# Mutating an antibody Fv against an acyl carrier protein

The target is an acyl carrier protein from Eubacteriales.

Target sequence: MSIREEILGLIGESSALSVPVTEKTDLYRDLHLDSLSFVCLLVEIESRYHVTIELPEMQGCRAAGQLAALVEAKRGEGSP

Starting heavy (HC) and light (LC) variable domains, each numbered sequentially: VH: QVQLLESGAVLARPGTSVKISCKASGFKYTNYNLHWVKQRPGQGLEWIGGNPPFEGGIMYDPKFQGRVTITADTSTSTVFMELSSLRSEDTAVYYCARAGLVYFKYWGQGTLVTVSS VL: DIQMTQSPSSLSASVGDRVTITCKASQDVKLFLSWYQQKPEKAPKSLIYYVNRLADGVPSRFSGSGSGTDYTLTISSLQPEDFATYYCLQTIHSPYTFGGGTKVEIK

Modelled complex:
Amino acid sequence: MSIREEILGLIGESSALSVPVTEKTDLYRDLHLDSLSFVCLLVEIESRYHVTIELPEMQGCRAAGQLAALVEAKRGEGSP
Amino acid sequence: QVQLLESGAVLARPGTSVKISCKASGFKYTNYNLHWVKQRPGQGLEWIGGNPPFEGGIMYDPKFQGRVTITADTSTSTVFMELSSLRSEDTAVYYCARAGLVYFKYWGQGTLVTVSS
Amino acid sequence: DIQMTQSPSSLSASVGDRVTITCKASQDVKLFLSWYQQKPEKAPKSLIYYVNRLADGVPSRFSGSGSGTDYTLTISSLQPEDFATYYCLQTIHSPYTFGGGTKVEIK
Repeated sequence: MSIREEILGLIGESSALSVPVTEKTDLYRDLHLDSLSFVCLLVEIESRYHVTIELPEMQGCRAAGQLAALVEAKRGEGSP
Repeated sequence: QVQLLESGAVLARPGTSVKISCKASGFKYTNYNLHWVKQRPGQGLEWIGGNPPFEGGIMYDPKFQGRVTITADTSTSTVFMELSSLRSEDTAVYYCARAGLVYFKYWGQGTLVTVSS
Repeated sequence: DIQMTQSPSSLSASVGDRVTITCKASQDVKLFLSWYQQKPEKAPKSLIYYVNRLADGVPSRFSGSGSGTDYTLTISSLQPEDFATYYCLQTIHSPYTFGGGTKVEIK
């Protein structure tokens, strides 16, 4: 399973709506994540993939695929 | 690679003000999610203020009663803390810290402020 | 304000001992609980975040647990370099508040 597929799965698990998550799924409009759930998702991603996510980086991430791409890019930077 | 570098130790008189700085380097985003923590000699850690991720703007612990002002200069990647009307109990080390999502991930080396008459 | 009550305030233990430090919050902090180690004359160092996630470079002998209002830091086998003061911190609500600290001394 690719890292993108894994991250899309984590995003789906964070949503109370239990809807299928694709790369086009909007994190806010389609999943309705509240602030606490969103922070918890990001913490889980940081812990699992050993990356650091800064909140300003999230301003450009509307689609689940954009979050997945951000995480992939950070793993390519070699974050401990 | 990433670093928070604080300004040097300060000796000040009661009733005056001090302004100390915290320069961020190696971070992609500077001046964001920066907090100040006080530690009196032999005492524990005490949060002063900062811009926590979910609060919209700069927040202060009410215990500092409007004596503290946190500002930033984005052109130099530097955050400042000004403490006014200094008292002897303000003698402390002042740390800047940069929070990650839920914790203080990076710390400056601390600035000793000594208030003596 | 959320009050964080940390215990014990100090303890003495031998190298190899299991050490447990507790932190009680006056209200639910929803897993926004972190632990810091501070040695004399040094800045605090991140140890554990989000209750039980190790910060980078932290040895696996450190672990965290808890939920709601009750949280625990455990050192499974105390080493000489673990002589330090430990602080919990809640970051769910401003003002952020630290526990009072636990000084760990090696016998």

All structures and binding effects here are computed predictions, not measurements.

## HC p.Tyr29Trp / LC p.Arg53Ser

How does this pair compare with the starting design, the first incumbent?

It is predicted to destabilize the complex severely. In the incumbent, HC Tyr29 (CDR-H1) lies against target Glu54, Pro56 and Glu57, while LC Arg53 (CDR-L2) forms a salt bridge with target Glu44 and touches Ser47. The variant has no reliable pose. Serine cannot supply that salt bridge, but this trial cannot apportion the blame.

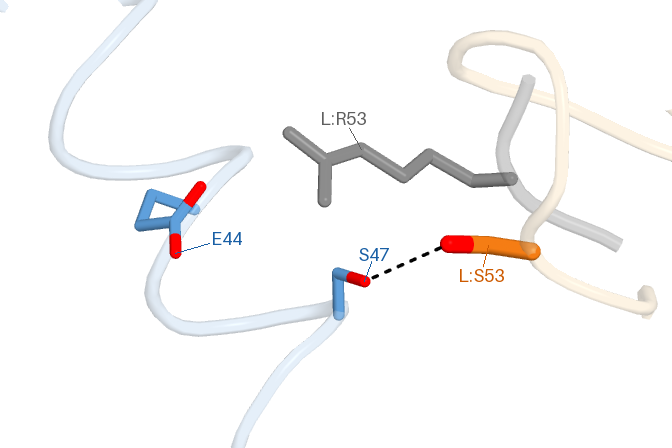
LC p.Arg53Ser near target Glu44 and Ser47, with the old side chain gray, the new one orange and target residues blue. Only one of the repeated predictions is pictured each time, with dashes for its possible hydrogen bonds; a bond that most other predictions lack is treated as absent in the text.

## HC p.Leu101Asn

What happens when this CDR-H3 leucine becomes a similarly sized amide?

Predicted affinity decreases. HC Leu101 nestles among target Leu42, Val43, Glu46 and Leu55, whereas the asparagine variant cannot be placed with confidence. This mostly hydrophobic patch probably repays little of the cost of stripping water from an amide.

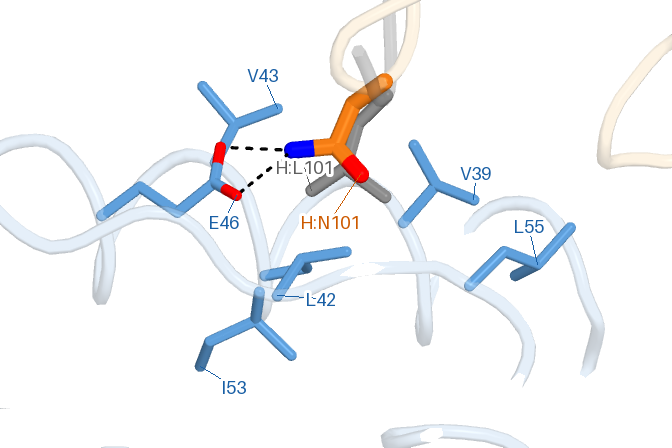
HC p.Leu101Asn with target Val39, Leu42, Val43, Glu46, Ile53 and Leu55.

## HC p.Tyr29Trp

How does the tryptophan fare alone?

It underperforms in silico. HC Trp29 keeps no stable contact where tyrosine met target Glu54, Pro56 and Glu57, so the larger ring seems a poor fit. Target Pro56 trades HC Tyr32 for HC Asn31, and HC Phe54 reaches target Phe38. The decline is milder than with the earlier pair, suggesting that losing LC Arg53 also matters.

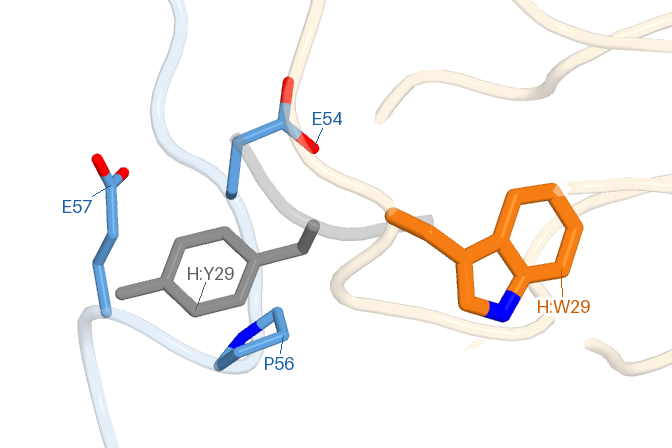
HC p.Tyr29Trp with target Glu54, Pro56 and Glu57.

## HC p.Lys28Arg

Does exchanging one positive side chain for another in CDR-H1 matter?

Predicted affinity is essentially unchanged, and the incumbent stays. Both residues only graze target Glu57. HC Tyr32 gains a hydrogen bond to the backbone of target Leu55, and HC Phe54 meets the same leucine, without evident benefit.

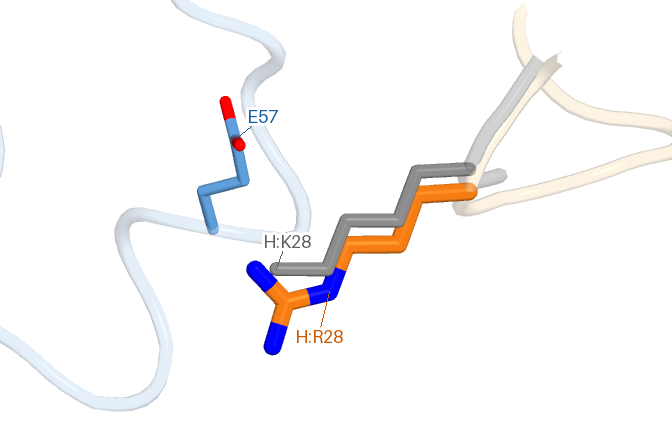
HC p.Lys28Arg beside target Glu57.

## HC p.Pro53Val

What follows from replacing this CDR-H2 proline with valine?

The mutation is predicted to stabilize the complex and is carried forward. Proline touches target Leu55, whereas valine meets target Met58. HC Asn33 picks up target Leu55, HC Phe54 adds target Leu36, and HC Leu101 exchanges target Val43 and Leu55 for Ile53. LC Tyr50 loses target Cys40. Valine stays nonpolar while lifting proline's backbone constraint, which may let the loops settle more favorably.

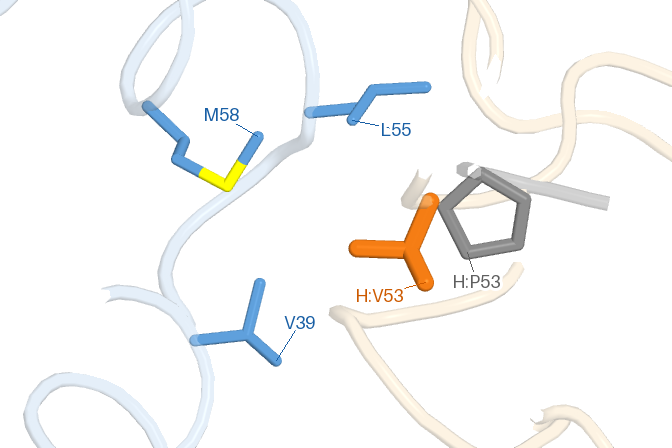
HC p.Pro53Val with target Val39, Leu55 and Met58.

## LC p.Phe32Tyr / LC p.Arg53Leu

What comes of adding a hydroxyl in CDR-L1 and removing a charge in CDR-L2?

The pair underperforms the incumbent in silico. LC Phe32 covers target Leu36, Val39 and Cys40; tyrosine gives up Cys40 but hydrogen-bonds to the Leu36 backbone. LC Leu53 touches target Ser47 without arginine's hydrogen bond to it or salt bridge to Glu44. HC Asn33 also leaves target Leu55. The lost charge pair is a plausible cause, though neither mutation is isolated.

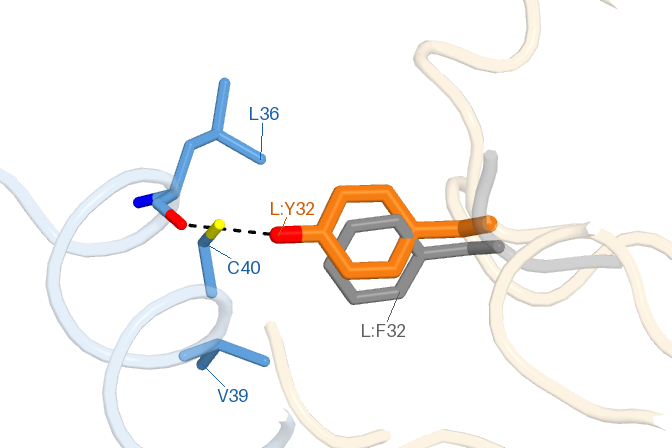
LC p.Phe32Tyr with target Leu36, Val39 and Cys40.

## HC p.Asn33Phe / HC p.Leu101Glu

How does an aromatic ring in CDR-H1 combine with an acid in CDR-H3?

Predicted affinity decreases sharply, and no dependable pose emerges. In the incumbent, HC Asn33 touches target Leu55, and HC Leu101 contacts target Leu42, Ile53 and Met58. Glutamate would bring a negative charge into hydrophobic surroundings near target Glu46, a likely penalty. The bulky phenylalanine may contribute too.

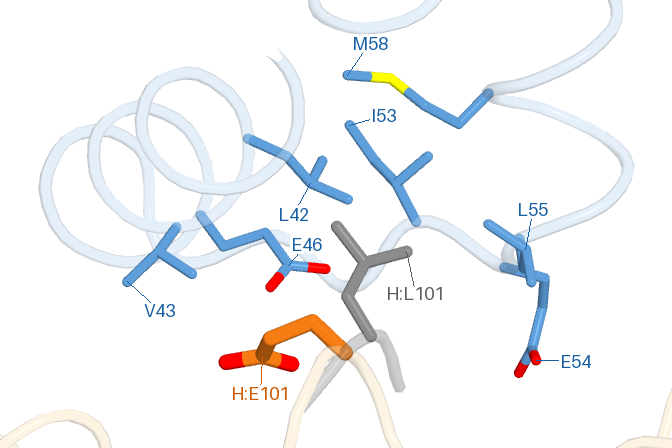
HC p.Leu101Glu with target Leu42, Val43, Glu46, Ile53, Glu54, Leu55 and Met58.

## HC p.Leu101Met

What about another nonpolar residue here?

Methionine is predicted to destabilize the complex. It retains leucine's contacts with target Leu42, Ile53 and Met58, adds Val39 and Val43, and hydrogen-bonds to Glu46 through its own backbone. These contacts do not explain the decline. Leucine's branched, less flexible shape may simply suit the patch better.

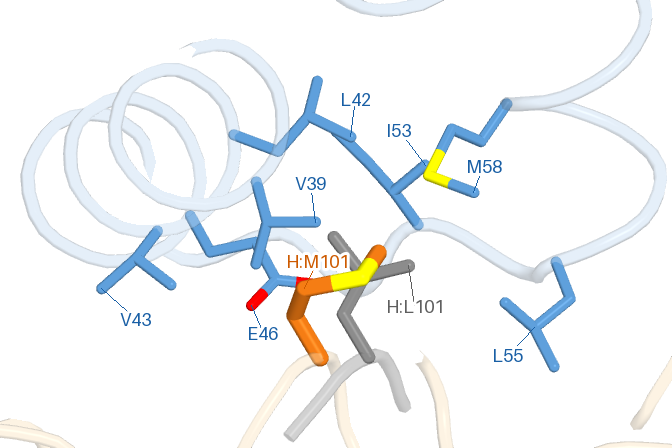
HC p.Leu101Met with target Val39, Leu42, Val43, Glu46, Ile53, Leu55 and Met58.

## HC p.Phe54Tyr / HC p.Leu101Ser

What do hydroxyls in CDR-H2 and CDR-H3 do?

Together they decrease predicted affinity. HC Tyr54 keeps phenylalanine's contacts with target Ser35 and Val39 but drops Leu36. HC Ser101 touches target Leu42 and Val43 and hydrogen-bonds to Glu46, yet loses Ile53 and Met58. HC Val53 also parts from target Met58. The polar gains apparently fail to offset the lost hydrophobic contact.

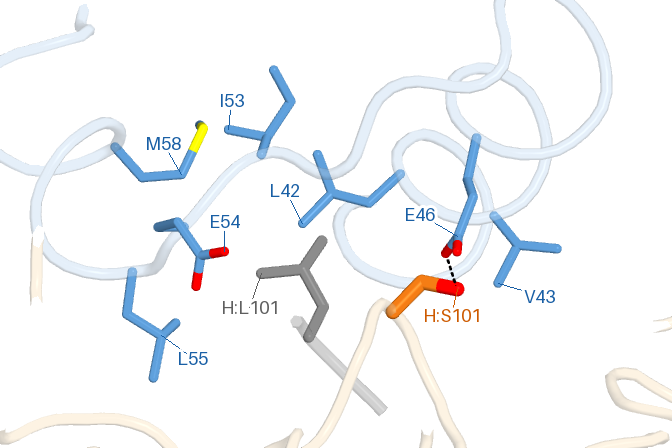
HC p.Leu101Ser with target Leu42, Val43, Glu46, Ile53, Glu54, Leu55 and Met58.

## HC p.Gly100Ser

What is the effect of a small polar side chain at this CDR-H3 glycine?

The variant performs about equally in silico, leaving the incumbent in place. Glycine only brushes target Thr52 and Ile53, while serine hydrogen-bonds to target Glu46. That bond may be worth little more than the bonds to water it replaces.

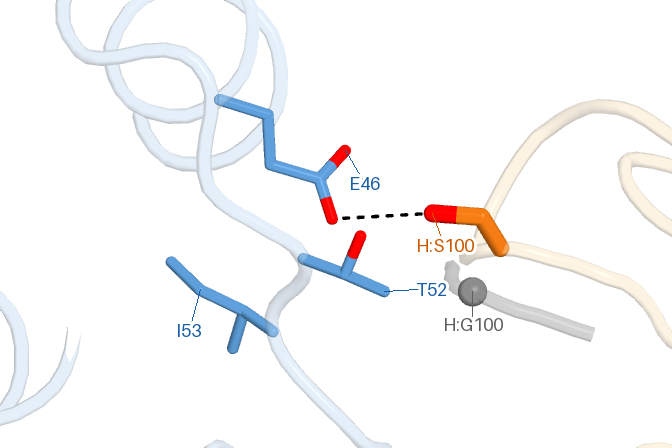
HC p.Gly100Ser with target Glu46, Thr52 and Ile53.

## HC p.Tyr29Arg / LC p.Phe32Asp

How does the complex respond when these aromatic residues become charged?

It is predicted to be strongly destabilized, and its pose becomes uncertain. In the incumbent, HC Tyr29 rests on target Glu54, and LC Phe32 on target Leu36, Val39 and Cys40. Arginine might complement the nearby acids, but aspartate is poorly suited to that nonpolar surface. Their separate effects remain unknown.

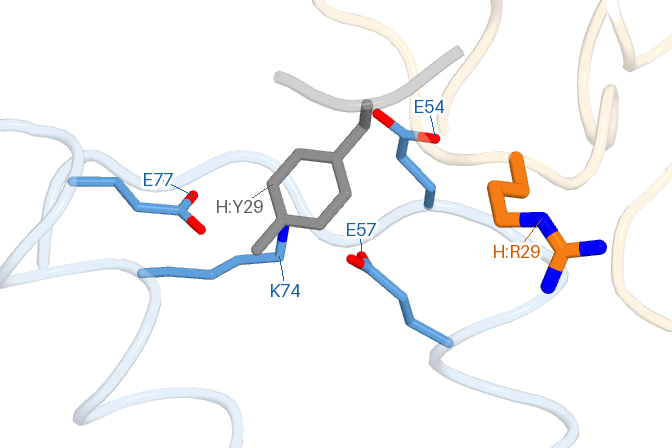
HC p.Tyr29Arg, with the variant laid onto the earlier design's pose, near target Glu54, Glu57, Lys74 and Glu77.

## HC p.Phe54Leu / HC p.Gly57Lys

What results from placing leucine and lysine in CDR-H2?

Predicted affinity increases, and both mutations join the incumbent. HC Leu54 meets the same target Ser35, Leu36 and Val39 as phenylalanine, so a ring seems unnecessary. HC Lys57, like glycine, makes no lasting contact. HC Leu101 regains target Val43 while releasing Ile53 and Met58, and HC Asn33 loses target Leu55. A better leucine fit or lysine's long-range attraction to this acidic target could be responsible; the contacts do not decide.

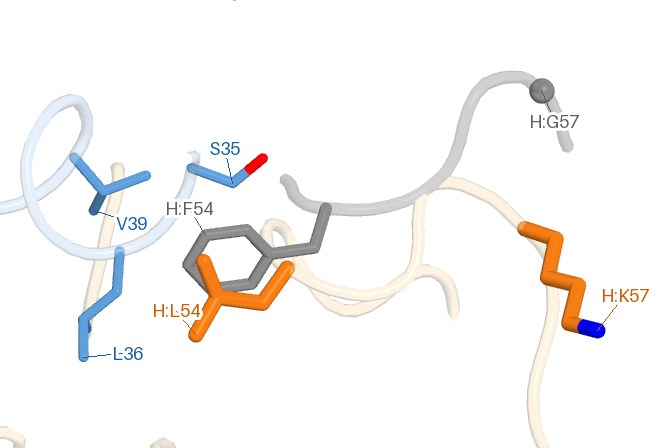
HC p.Phe54Leu / HC p.Gly57Lys with target Ser35, Leu36 and Val39.

## HC p.Tyr32Leu / LC p.Tyr50Leu

How does leucine fare in place of these CDR-H1 and CDR-L2 tyrosines?

The variant underperforms in silico. HC Leu32 loses tyrosine's contact with target Pro56, and LC Leu50 keeps target Val43 but not Cys40. HC Tyr29 also leaves target Pro56, and LC Arg53 loses its hydrogen bond to target Ser47. The smaller side chains may cover too little surface, though either mutation could dominate.

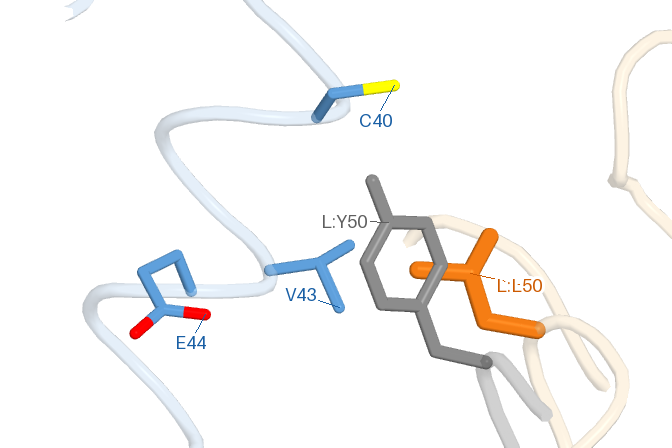
LC p.Tyr50Leu with target Cys40, Val43 and Glu44.

## HC p.Tyr32Val / HC p.Gly100His

What happens when CDR-H1 loses a ring and CDR-H3 gains one?

This pair outperforms the incumbent in silico and replaces it. HC Val32 gives up target Pro56. Where glycine had no stable contact, HC His100 hydrogen-bonds to target Glu46 and lies against Glu46, Thr52 and Glu54.

The pose shifts. HC Leu101 exchanges target Glu46 for Leu55, LC Leu31 reaches target Val43, and LC Tyr50 hydrogen-bonds to target Glu46. HC Leu54 leaves target Ser35, and the salt bridge from HC Arg98 to target Glu54 disappears. Histidine offers more surface than serine alongside its hydrogen bond, which may help, but the gain belongs to the pair.

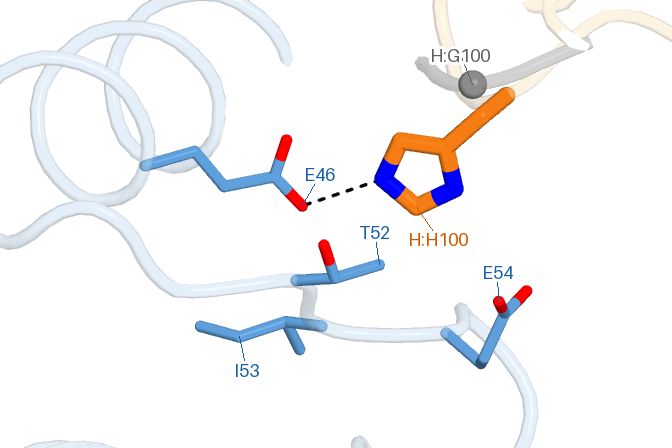
HC p.Gly100His with target Glu46, Thr52, Ile53 and Glu54.

## LC p.Leu31Val

Does shortening this CDR-L1 side chain make a difference?

The mutation is predicted to be roughly neutral and is not retained. Valine touches target Val43 just as leucine does. LC Phe32 gains target Leu36, while LC Tyr50 loses target Ser47. Leucine's extra length appears to add little.

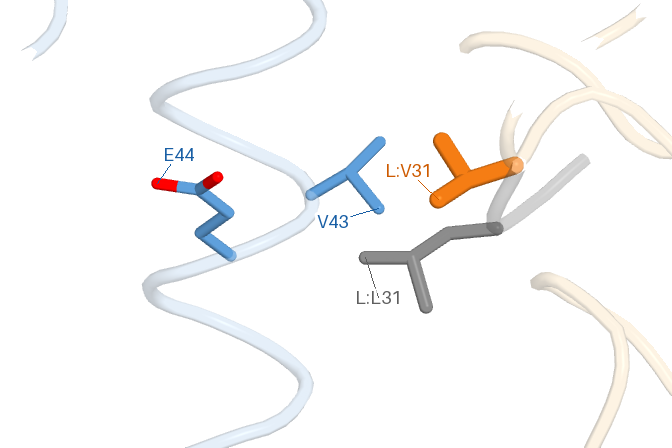
LC p.Leu31Val with target Val43 and Glu44.

## HC p.Lys105Leu / LC p.Tyr50Phe

What follows from removing a CDR-H3 charge and a CDR-L2 hydroxyl?

Predicted affinity decreases. HC Lys105 skims target Thr52, while leucine makes no steady contact. LC Phe50 keeps target Val43 and gains Cys40, but loses Ser47 and Glu46, hydrogen bond included. HC His100 leaves target Thr52 and Glu54, among other rearrangements, and HC Lys28 forms a salt bridge with target Glu57. Losing either the hydroxyl or a positive charge facing an acidic target could account for the decline.

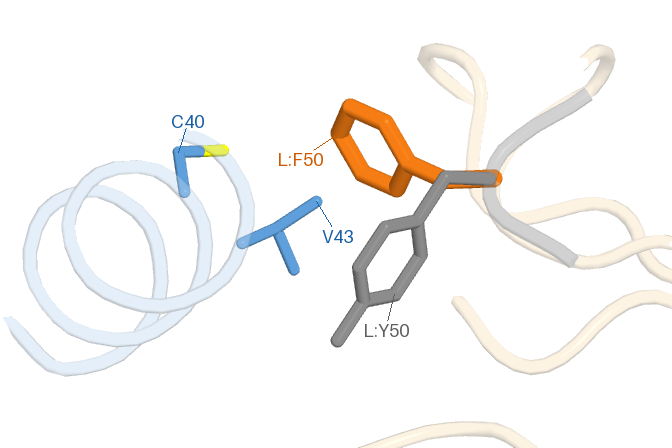
LC p.Tyr50Phe with target Cys40 and Val43, the old binder laid onto the new pose.

## LC p.Leu31Asn

How does an amide compare with leucine at this CDR-L1 position?

It is predicted to stabilize the complex and is kept. Asparagine gives up target Val43 and has no persistent contact. HC Val102 picks up target Val43, HC Leu54 regains target Ser35, and LC Lys30 meets target Leu36. HC His100 loses target Thr52 and Glu54, and LC Tyr50 its hydrogen bond to target Glu46, so those interactions look dispensable. The benefit may be indirect, with a polar residue facing water as its neighbors resettle.

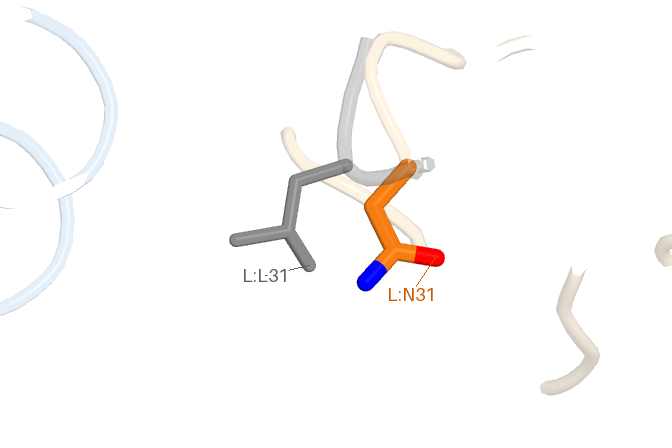
LC p.Leu31Asn, with the old binder laid onto the new pose and no target residue close enough to be drawn.

## What the predictions favor

The best design carries HC p.Tyr32Val / HC p.Pro53Val / HC p.Phe54Leu / HC p.Gly57Lys / HC p.Gly100His / LC p.Leu31Asn. It far outperforms the starting design in silico, with a confidently modelled interface.

Final sequences: VH: QVQLLESGAVLARPGTSVKISCKASGFKYTNVNLHWVKQRPGQGLEWIGGNPVLEGKIMYDPKFQGRVTITADTSTSTVFMELSSLRSEDTAVYYCARAHLVYFKYWGQGTLVTVSS VL: DIQMTQSPSSLSASVGDRVTITCKASQDVKNFLSWYQQKPEKAPKSLIYYVNRLADGVPSRFSGSGSGTDYTLTISSLQPEDFATYYCLQTIHSPYTFGGGTKVEIK

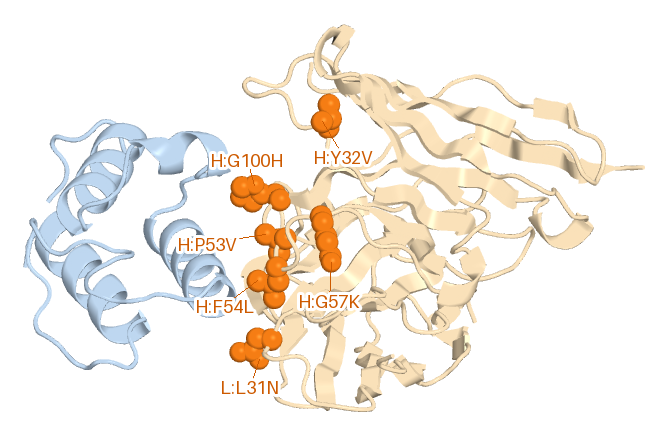
The whole final complex, with the target pale blue, the binder pale orange and side chains that differ from the start as orange spheres.

The predictions favor nonpolar coverage of the target's helical face. HC Leu101 sits on target Leu42, Val43 and Leu55, with HC Val102 also on Val43. HC Leu54 covers target Ser35, Leu36 and Val39. The rings of LC Phe32 and LC Tyr50 together span target Leu36, Val39, Cys40 and Val43. Valine is preferred to proline at HC 53, and asparagine to leucine at LC 31, apparently without lasting contacts of their own.

The surrounding acids are best met by positive or hydrogen-bonding side chains: LC Arg53 at target Glu44 and Ser47, HC His100 at target Glu46, and HC Tyr29 along target Glu54, Pro56 and Glu57.

The predictions argue against tryptophan at HC 29 and against replacing HC Leu101, even with methionine. Judging from paired mutations only, they also disfavor acids on the hydrophobic face and the loss of LC Arg53 or LC Tyr50. An added hydrogen bond or contact does not by itself ensure higher predicted affinity.